Reading a nanobody interface with a Moraxella DUF596 protein

The target is a DUF596 domain-containing protein from Moraxella, and the sequence used here may be just one domain of it. The site spans helices and loops, mixing hydrophobic side chains with polar and charged ones. The binder is a nanobody of 118 residues.

Target sequence: MKQIELIIHTFLNRHFASELYFLWDDVWAVSENLIQPPCEEIIYDNETAFFLALELLFAQNYCRLITNDGNKEIDDEIAKMDAKQACQLLKDVWIGEEAMNKLDEENQYVGWWFRILCPYNIVHRYVDEDGEERWVLN

Starting nanobody sequence: EVQLVESGGGLVQPGGSLTLSCAASGFTFSRYAMAWYRQAPGKKRELVAGINIGSIAVYMDSVKGRFTISRDNAKNSVYLQMNSLRAEDTAVYYCAAYSSTPGLKEYWGQGTLVTVSS

In silico complex, binder last:
């Protein structure tokens, strides 16, 4: 199994509608506790692995980027973007693993940047019994 | 010029309540995450509660269920409702604002003293 496939599988098998922070946590968990099962095509840089997994989640229509403050105008613009463009919005505000870890330590709260500072999150695609598509925020 | 001004601190008996307020100016308040920190004498400053731009809140374990952070973007203000106060809550409370953009700009108030005395 490719490392990215294990990350995506792990994330999608959490309880439904997991927030963006948990994708980062799963990248970390896979990289630190590698590997059961053994992975192929290992990406050693956690940020590279995270954005590749996120891009695939967007491209395969599992998830979509949204604003945390419910900005309808920006959310509508994001809905028109391809996966690389949506990932670029998050990259533009990304502070780096070292800065994120420092914030977690200083605040004694895991996921501080993702949960409090990040202006974006993700919604998950759900298709109901009637075949209607819905986007669910955790 | 950015300013964060805390108010509402004071002396209160154990089990009592206080509401802290933080009035912000000099920046686009609705685009900033807000947090309350506290520092007791001889201790390092610690997070109490945070609130994101979408009004989702987080709390340290020791205040969960007793304290409530809230924001009013129309008034450029963040609040901390403190209930069931304990002697261990005695501290100087600081309001902080954080940009979500690159550069991670942060601003701090000068603090307001809360004393819980038995």
């Amino acid at each position: 199994m490719k490392q990215i496939e294990l990350i995506i599988h792990t994330f999608l098998n959490r309880h439904f509608a997991s927030e963006l922070y948990f994708l980062w946590d799963d990248v970390w968990a896979v990289s630190e506790n590698l590997i059961q099962p053994p992975c192929e095509e290992i990406i050693y840089d956690n940020e590279t692995a995270f954005f590749l997994a996120l891009e695939l989640l967007f491209a395969q229509n599992y998830c979509r980027l949204i604003t945390n403050d419910g900005n309808k105008e920006i959310d509508d613009e994001i809905a028109k973007m391809d996966a690389k463009q949506a990932c670029q919005l998050l990259k533009d505000v990304w502070i780096g693993e070292e800065a994120m870890n420092k914030l977690d330590e200083e605040n004694q709260y895991v996921g501080w940047w993702f949960r409090i500072l990040c202006p974006y999150n993700i919604v998950h695609r759900y298709v109901d019994e009637d075949g209607e598509e819905r986007w669910v925020l955790n | 010029e950015v300013q964060l001004v805390e108010s509402g601190g004071g002396l209160v008996q154990p089990g009592g309540s206080l509401t802290l307020s933080c009035a912000a100016s000099g920046f686009t308040f609705s685009r900033y995450a807000m947090a309350w920190y506290r520092q007791a004498p001889g201790k390092k400053r610690e997070l109490v509660a945070g609130i994101n731009i979408g009004s989702i809140a987080v709390y340290m374990d020791s205040v969960k269920g007793r304290f409530t952070i809230s924001r009013d973007n129309a008034k450029n203000s963040v609040y901390l409702q403190m209930n069931s106060l304990r002697a261990e809550d005695t501290a100087v409370y600081y309001c902080a604002a954080y940009s979500s953009t690159p550069g991670l700009k942060e601003y701090w108030g000068q603090g307001t003293l809360v004393t819980v005395s038995s």

Nothing here is measured in a lab: every structure is computed, and every outcome is a model's judgement of the interface. Residues are numbered sequentially along each chain, not by an antibody scheme.

At the start, the nanobody's framework residues Y37 and L47 meet target N107, with Y37 forming a hydrogen bond. In CDR1, A33 rests on target I116 and A35 on target W112. In CDR2, N52 hydrogen-bonds to the backbone of target R115, I53 lies against target D69 and P119, and V58 meets target Y109, W112 and I116. CDR3 reaches target V93, I95, L117 and P119.

Every edit is made in the nanobody, and each design is compared with the best one so far, called the parent sequence.

What does N52H, in CDR2, do to the starting design?

Prediction: It is predicted to impair binding severely. N52 hydrogen-bonds to the backbone of target R115 and rests against target I116, whereas with histidine the model cannot place the nanobody reliably. The ring may not fit where the smaller amide does. The parent sequence stays.

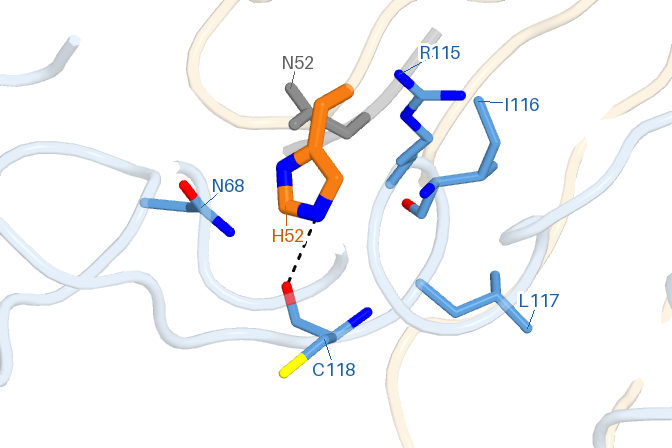
N52H near target N68, R115 and I116, with the old side chain in gray, the new one in orange and target residues in blue. Here and below, any dashes link polar atoms that lie close in one sampled model; a bond that most other predictions lack is treated as absent in the text.

How does L104Y, in CDR3, fare?

Prediction: Predicted binding is about the same, and the edit is not kept. Leucine sits against target I95, while tyrosine only grazes target L103 and L117, and nanobody L47 loses its contact with target N107. This hydrophobic patch seems to tolerate the ring without rewarding it.

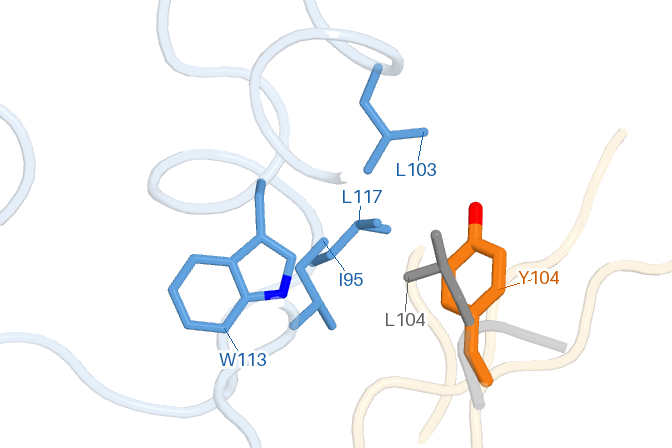
L104Y beside target I95, L103, W113 and L117.

What follows from making S55D and A57T together in CDR2?

Prediction: The pair is expected to hurt, and is dropped. Neither original residue holds a steady contact with the target, yet the modelled complex becomes uncertain. The contacts do not explain this, and the added charge cannot be separated from the added branching.

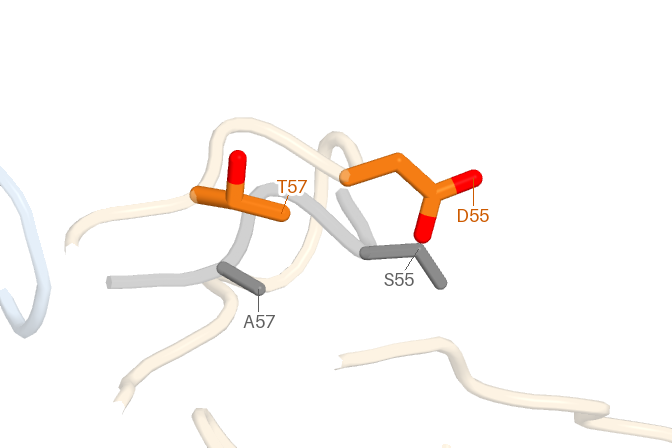
S55D and A57T, with no target residue close enough to draw.

What happens with S100V in CDR3?

Prediction: Predicted binding is much stronger, and this design becomes the parent sequence. Serine and valine both lie against target P119, so the partner is unchanged. The likely gain is chemical: valine offers the proline ring a branched hydrocarbon surface, while serine brings a hydroxyl that is costly to bury.

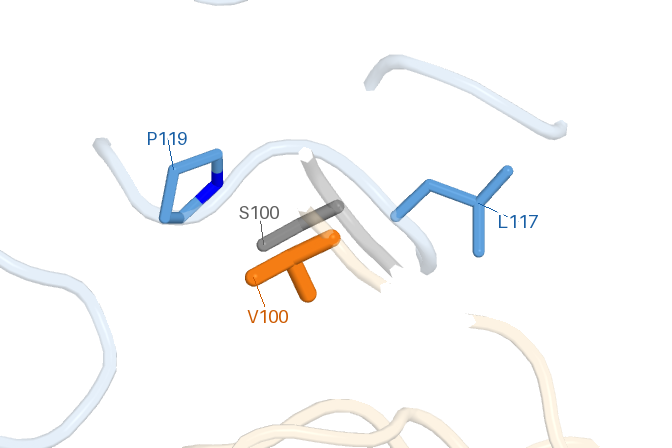
S100V beside target L117 and P119.

With V100 in place, what is the effect of I51W in CDR2?

Prediction: The design is far less likely to bind, by the model, so I51 stays. Isoleucine only brushes target I116, and tryptophan leaves no dependable docking arrangement. With so little direct contact to lose, the bulky ring may instead be disturbing the base of the loop.

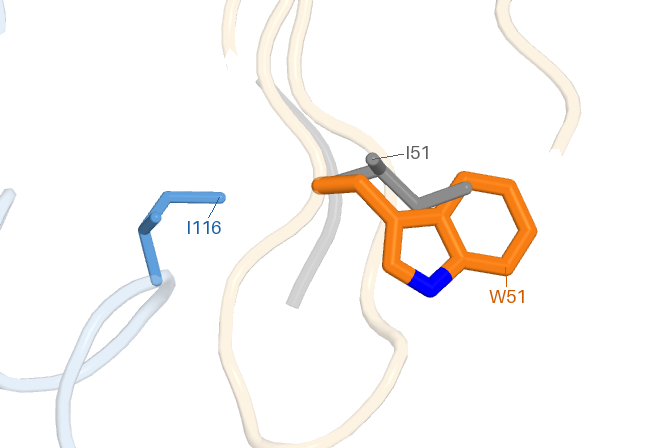
I51W near target I116, with the variant laid onto the earlier design's pose.

How does the parent sequence respond to N52M?

Prediction: It is predicted to bind much more weakly, and the edit is discarded. In this parent, N52 rests on target I116, though the hydrogen bond is not seen. With methionine the binding position becomes unclear, suggesting that a long nonpolar chain is a poor substitute for a compact polar one beside the target backbone.

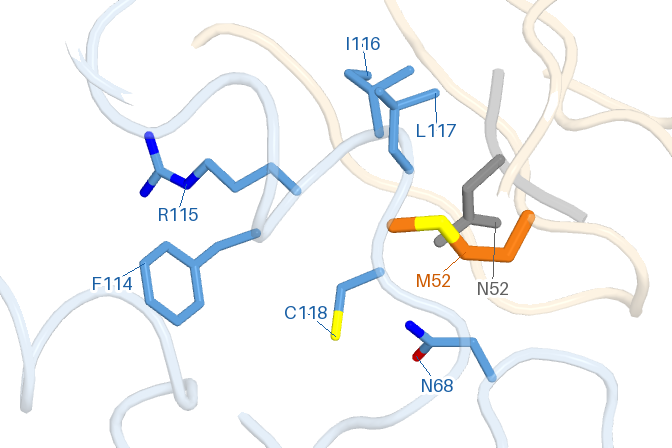
N52M among target N68, F114, R115 and I116.

What comes of combining I56S in CDR2 with T101F in CDR3?

Prediction: Together they are predicted to improve binding, and both enter the parent sequence. Position 56 skims target I116 before and after. T101 has no consistent partner, while F101 lightly touches target V93. That hydrophobic contact could help, but neither edit is tested alone, so the credit belongs to the pair.

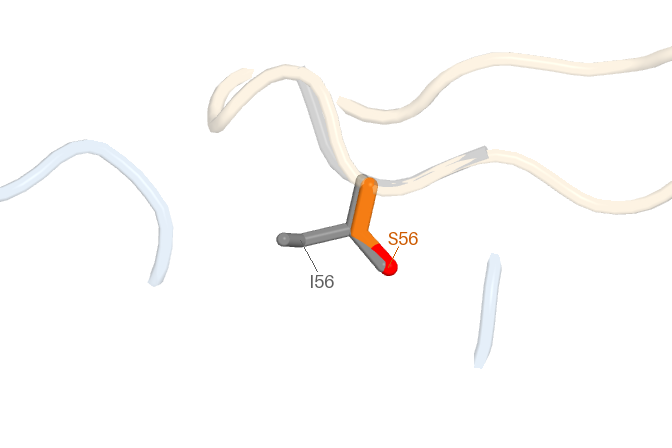
I56S, with no target residue near enough to be shown.

What does G54A, which adds a methyl group to CDR2, do?

Prediction: It is expected to hurt greatly, so glycine remains. G54 just reaches target N68 and D69, and with alanine the model finds no convincing complex. There may be no room for a side chain against this target loop, or CDR2 may need backbone angles that glycine adopts most easily.

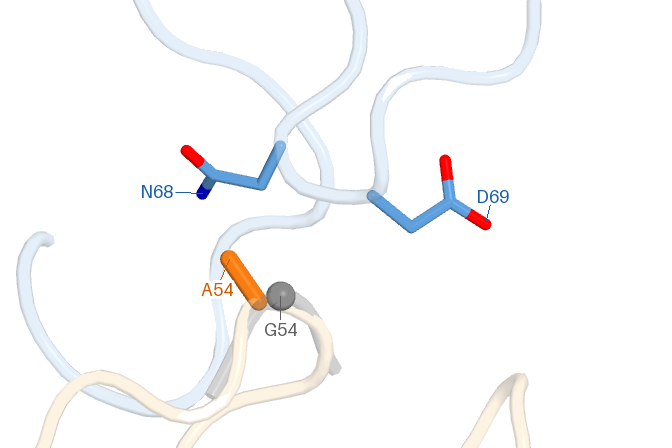
G54A next to target N68 and D69.

And if G54E is paired with P102Y in CDR3?

Prediction: Predicted binding is far weaker, and neither edit is kept. In the parent, G54 brushes target N68 and D69 and P102 brushes target D92, but the variant cannot be placed with confidence. Losing glycine could be enough, and glutamate might also repel target D69. The tyrosine's share is unknown.

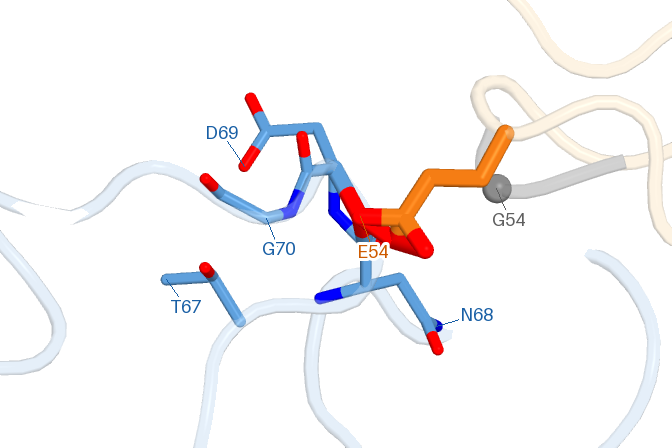
G54E beside target T67, N68, D69 and G70.

How do I53H in CDR2 and V100F in CDR3 perform together?

Prediction: The design is predicted to bind more weakly, and the parent sequence stands. H53 retains isoleucine's contacts with target D69 and P119. F100 keeps valine's partners, target L117 and P119, and adds target V93, I95 and W113. Touching more of the target is evidently no guarantee of a better fit, although either edit could be responsible.

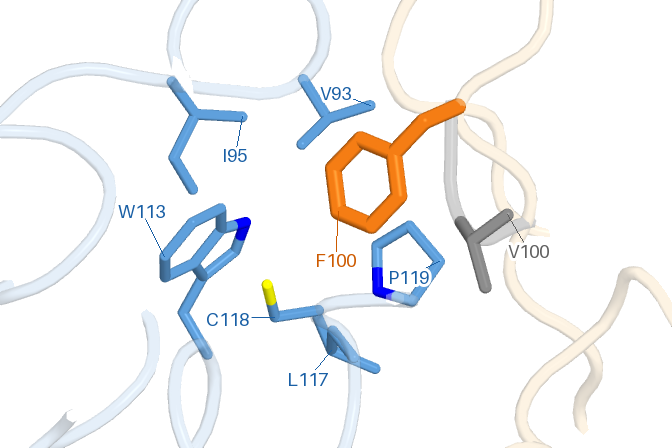
V100F among target V93, I95, W113, L117 and P119.

What about N52D, which exchanges an amide for an acid?

Prediction: The model makes this design much less likely to bind, and it is set aside. In the current parent, N52 hydrogen-bonds to the backbone of target R115 and lies against target I116; with aspartate, no trustworthy arrangement emerges. Their shapes are nearly identical, so the probable cause is the negative charge or the loss of the amide's hydrogen-bond donor.

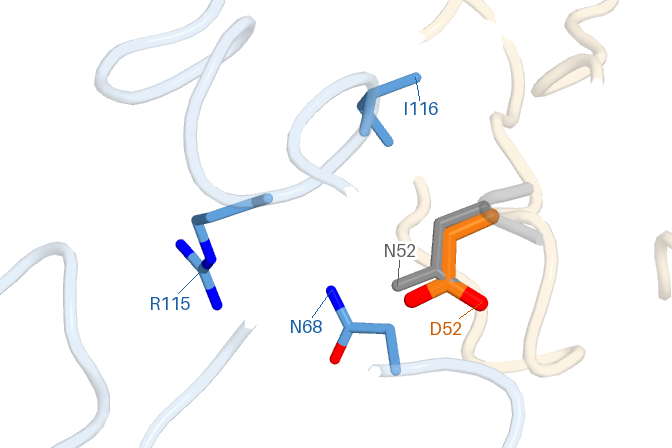
N52D near target N68, R115 and I116.

What does aspartate do in CDR3, as S99D?

Prediction: Expected binding is essentially unchanged, and the parent sequence keeps serine. Neither residue makes a lasting contact with the target, which may be why the charge is tolerated here.

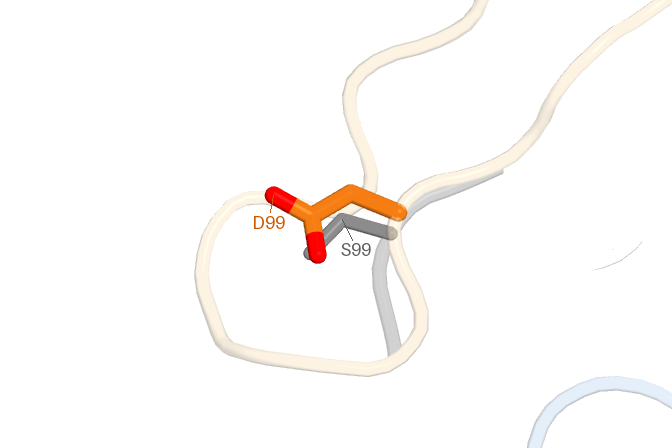
S99D, with no target residue within drawing range.

How does N52Q, which lengthens the side chain by one carbon, compare?

Prediction: It is predicted to impair binding, and is not carried forward. Glutamine still meets target I116 and also reaches target N68, but the hydrogen bond to target R115 is gone, and nanobody A35 loses contact with target W112. The longer amide may nudge the nanobody out of its seat.

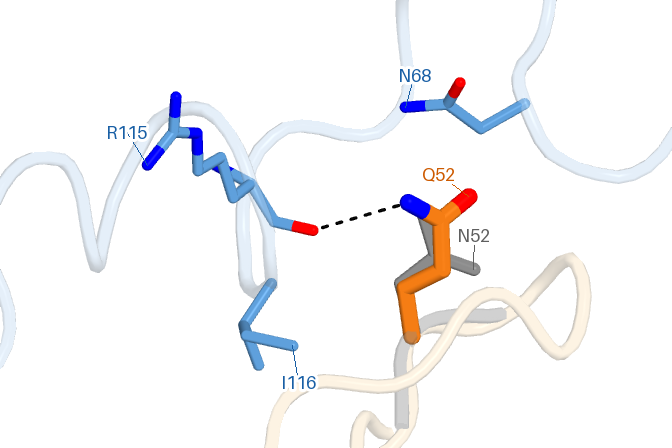
N52Q alongside target N68, R115 and I116.

What if the side chain is shortened with N52S?

Prediction: Predicted binding is weaker, so N52 stays. Serine preserves the contact with target I116 but not the hydrogen bond to target R115, perhaps because it cannot reach. Serine and glutamine cost less than histidine, methionine or aspartate, suggesting that neutral polar side chains without a ring are the closest stand-ins.

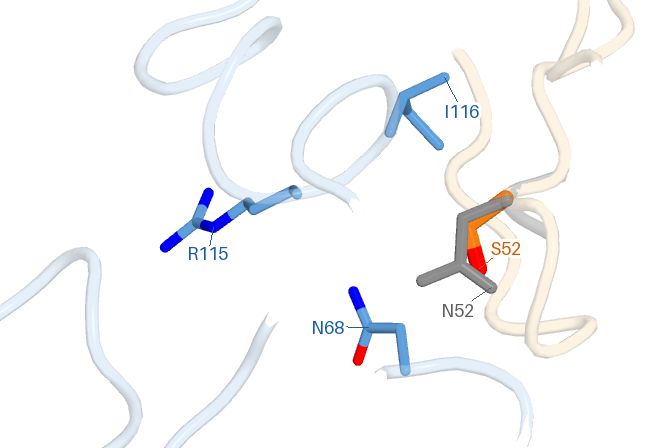
N52S alongside target N68, R115 and I116.

Where do I51V and G54I, both in CDR2, lead?

Prediction: The pair is expected to hurt badly, and is left out. The parent's light contacts, I51 with target I116 and G54 with target N68 and D69, give way to an uncertain complex. Since even alanine is disfavored at 54, isoleucine there is a plausible cause, but I51V is not tested alone.

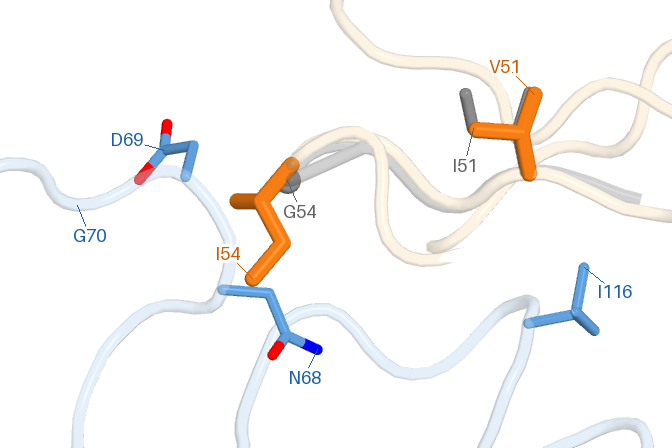
G54I and I51V with target N68, D69, G70 and I116.

What is the result of I51P in CDR2 with S99E in CDR3?

Prediction: This design is predicted to bind far more weakly, leaving the parent sequence as it is. I51 grazes target I116 and S99 has no regular partner, and after the edits the model cannot settle on a binding position. Because aspartate is tolerated at 99, suspicion falls on proline distorting the CDR2 backbone, though the pair cannot prove it.

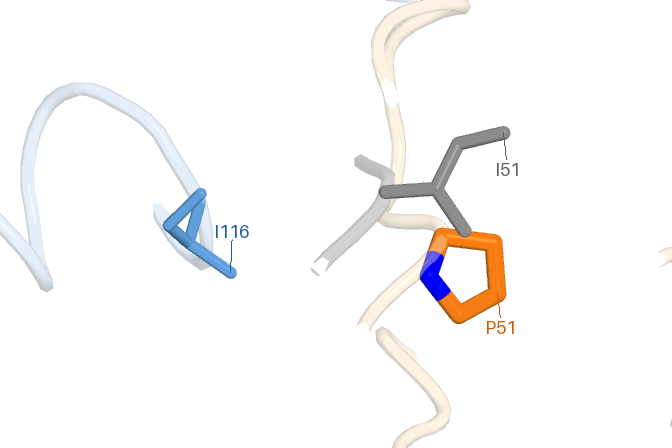
I51P near target I116.

How does V100W, on its own, change the picture?

Prediction: It is predicted to impair binding, and valine is retained. Tryptophan stays against target P119 and gains target V93, but gives up valine's contact with target L117. Taken with the serine and phenylalanine designs, this suggests that the spot suits a compact hydrophobic residue.

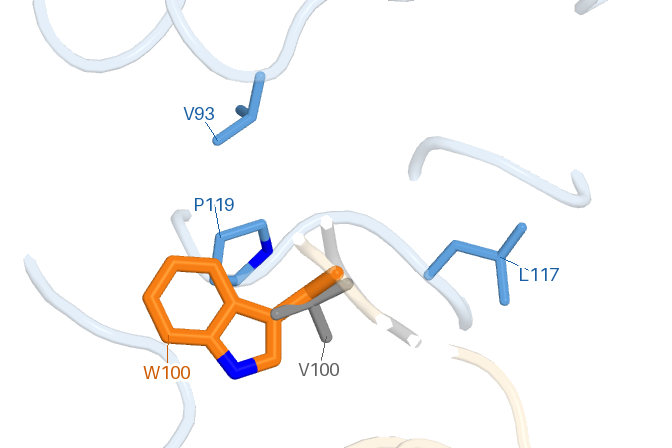
V100W beside target V93, L117 and P119.

What happens when P102G is made in CDR3?

Prediction: The design is predicted to bind more tightly, and becomes the parent sequence. Proline makes only glancing contact with target D92, and glycine has no steady contact, so direct interactions do not explain the gain. A more flexible backbone may let neighboring residues settle: F101 now rests against target V93 and P119.

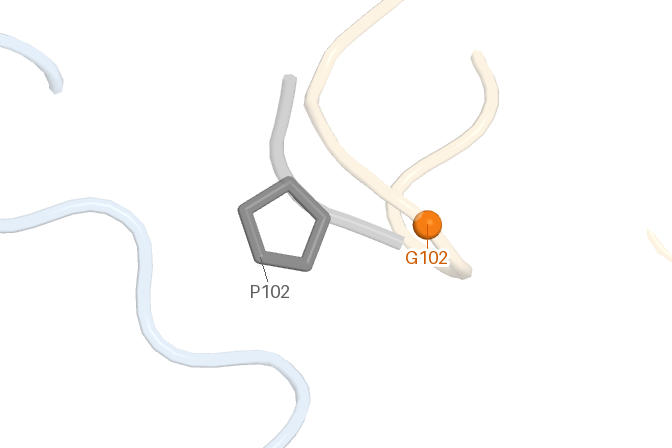
P102G, with the old binder laid onto the new pose and no target residue close enough to draw.

The best design overall carries I56S, S100V, T101F and P102G. Its predicted binding is much stronger than that of the start, and the model is confident in its interface.

Final nanobody sequence: EVQLVESGGGLVQPGGSLTLSCAASGFTFSRYAMAWYRQAPGKKRELVAGINIGSSAVYMDSVKGRFTISRDNAKNSVYLQMNSLRAEDTAVYYCAAYSVFGGLKEYWGQGTLVTVSS

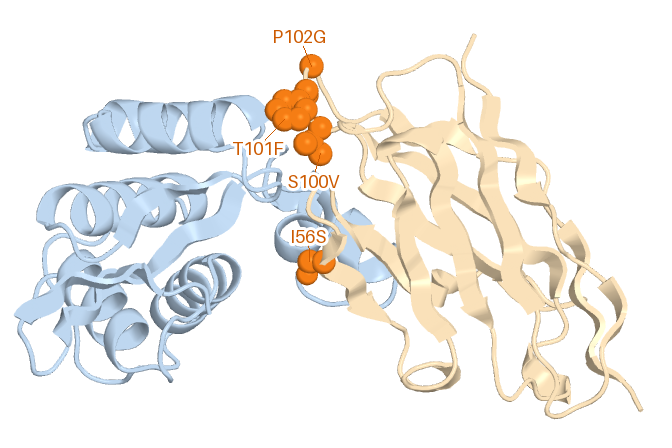
The whole final complex, with the target in pale blue, the binder in pale orange and side chains that differ from the start as orange spheres.

The predictions favor a binder that covers this target's hydrophobic surface with well-sized side chains. In CDR3, that means compact V100 on target L117 and P119, accompanied by Y98 on target L117, F101 on target V93 and P119, and L104 on target I95 and L103, with glycine preferred to proline at 102. Nanobody A33, A35, L47 and V58 together cover target W112 and I116, and Y37 hydrogen-bonds to target N107, although no edit tests these positions.

In CDR2, the predictions favor keeping I51, N52 and G54, around the I53 that meets target D69 and P119. Asparagine outperforms every replacement tried at 52, even though its hydrogen bond to target R115 is absent from some models, including the final one, so its size and neutral polarity may matter as well. The edits to avoid are a side chain at 54, a charged or larger residue at 52, tryptophan or probably proline at 51, and a large aromatic at 100, however much extra surface it appears to reach.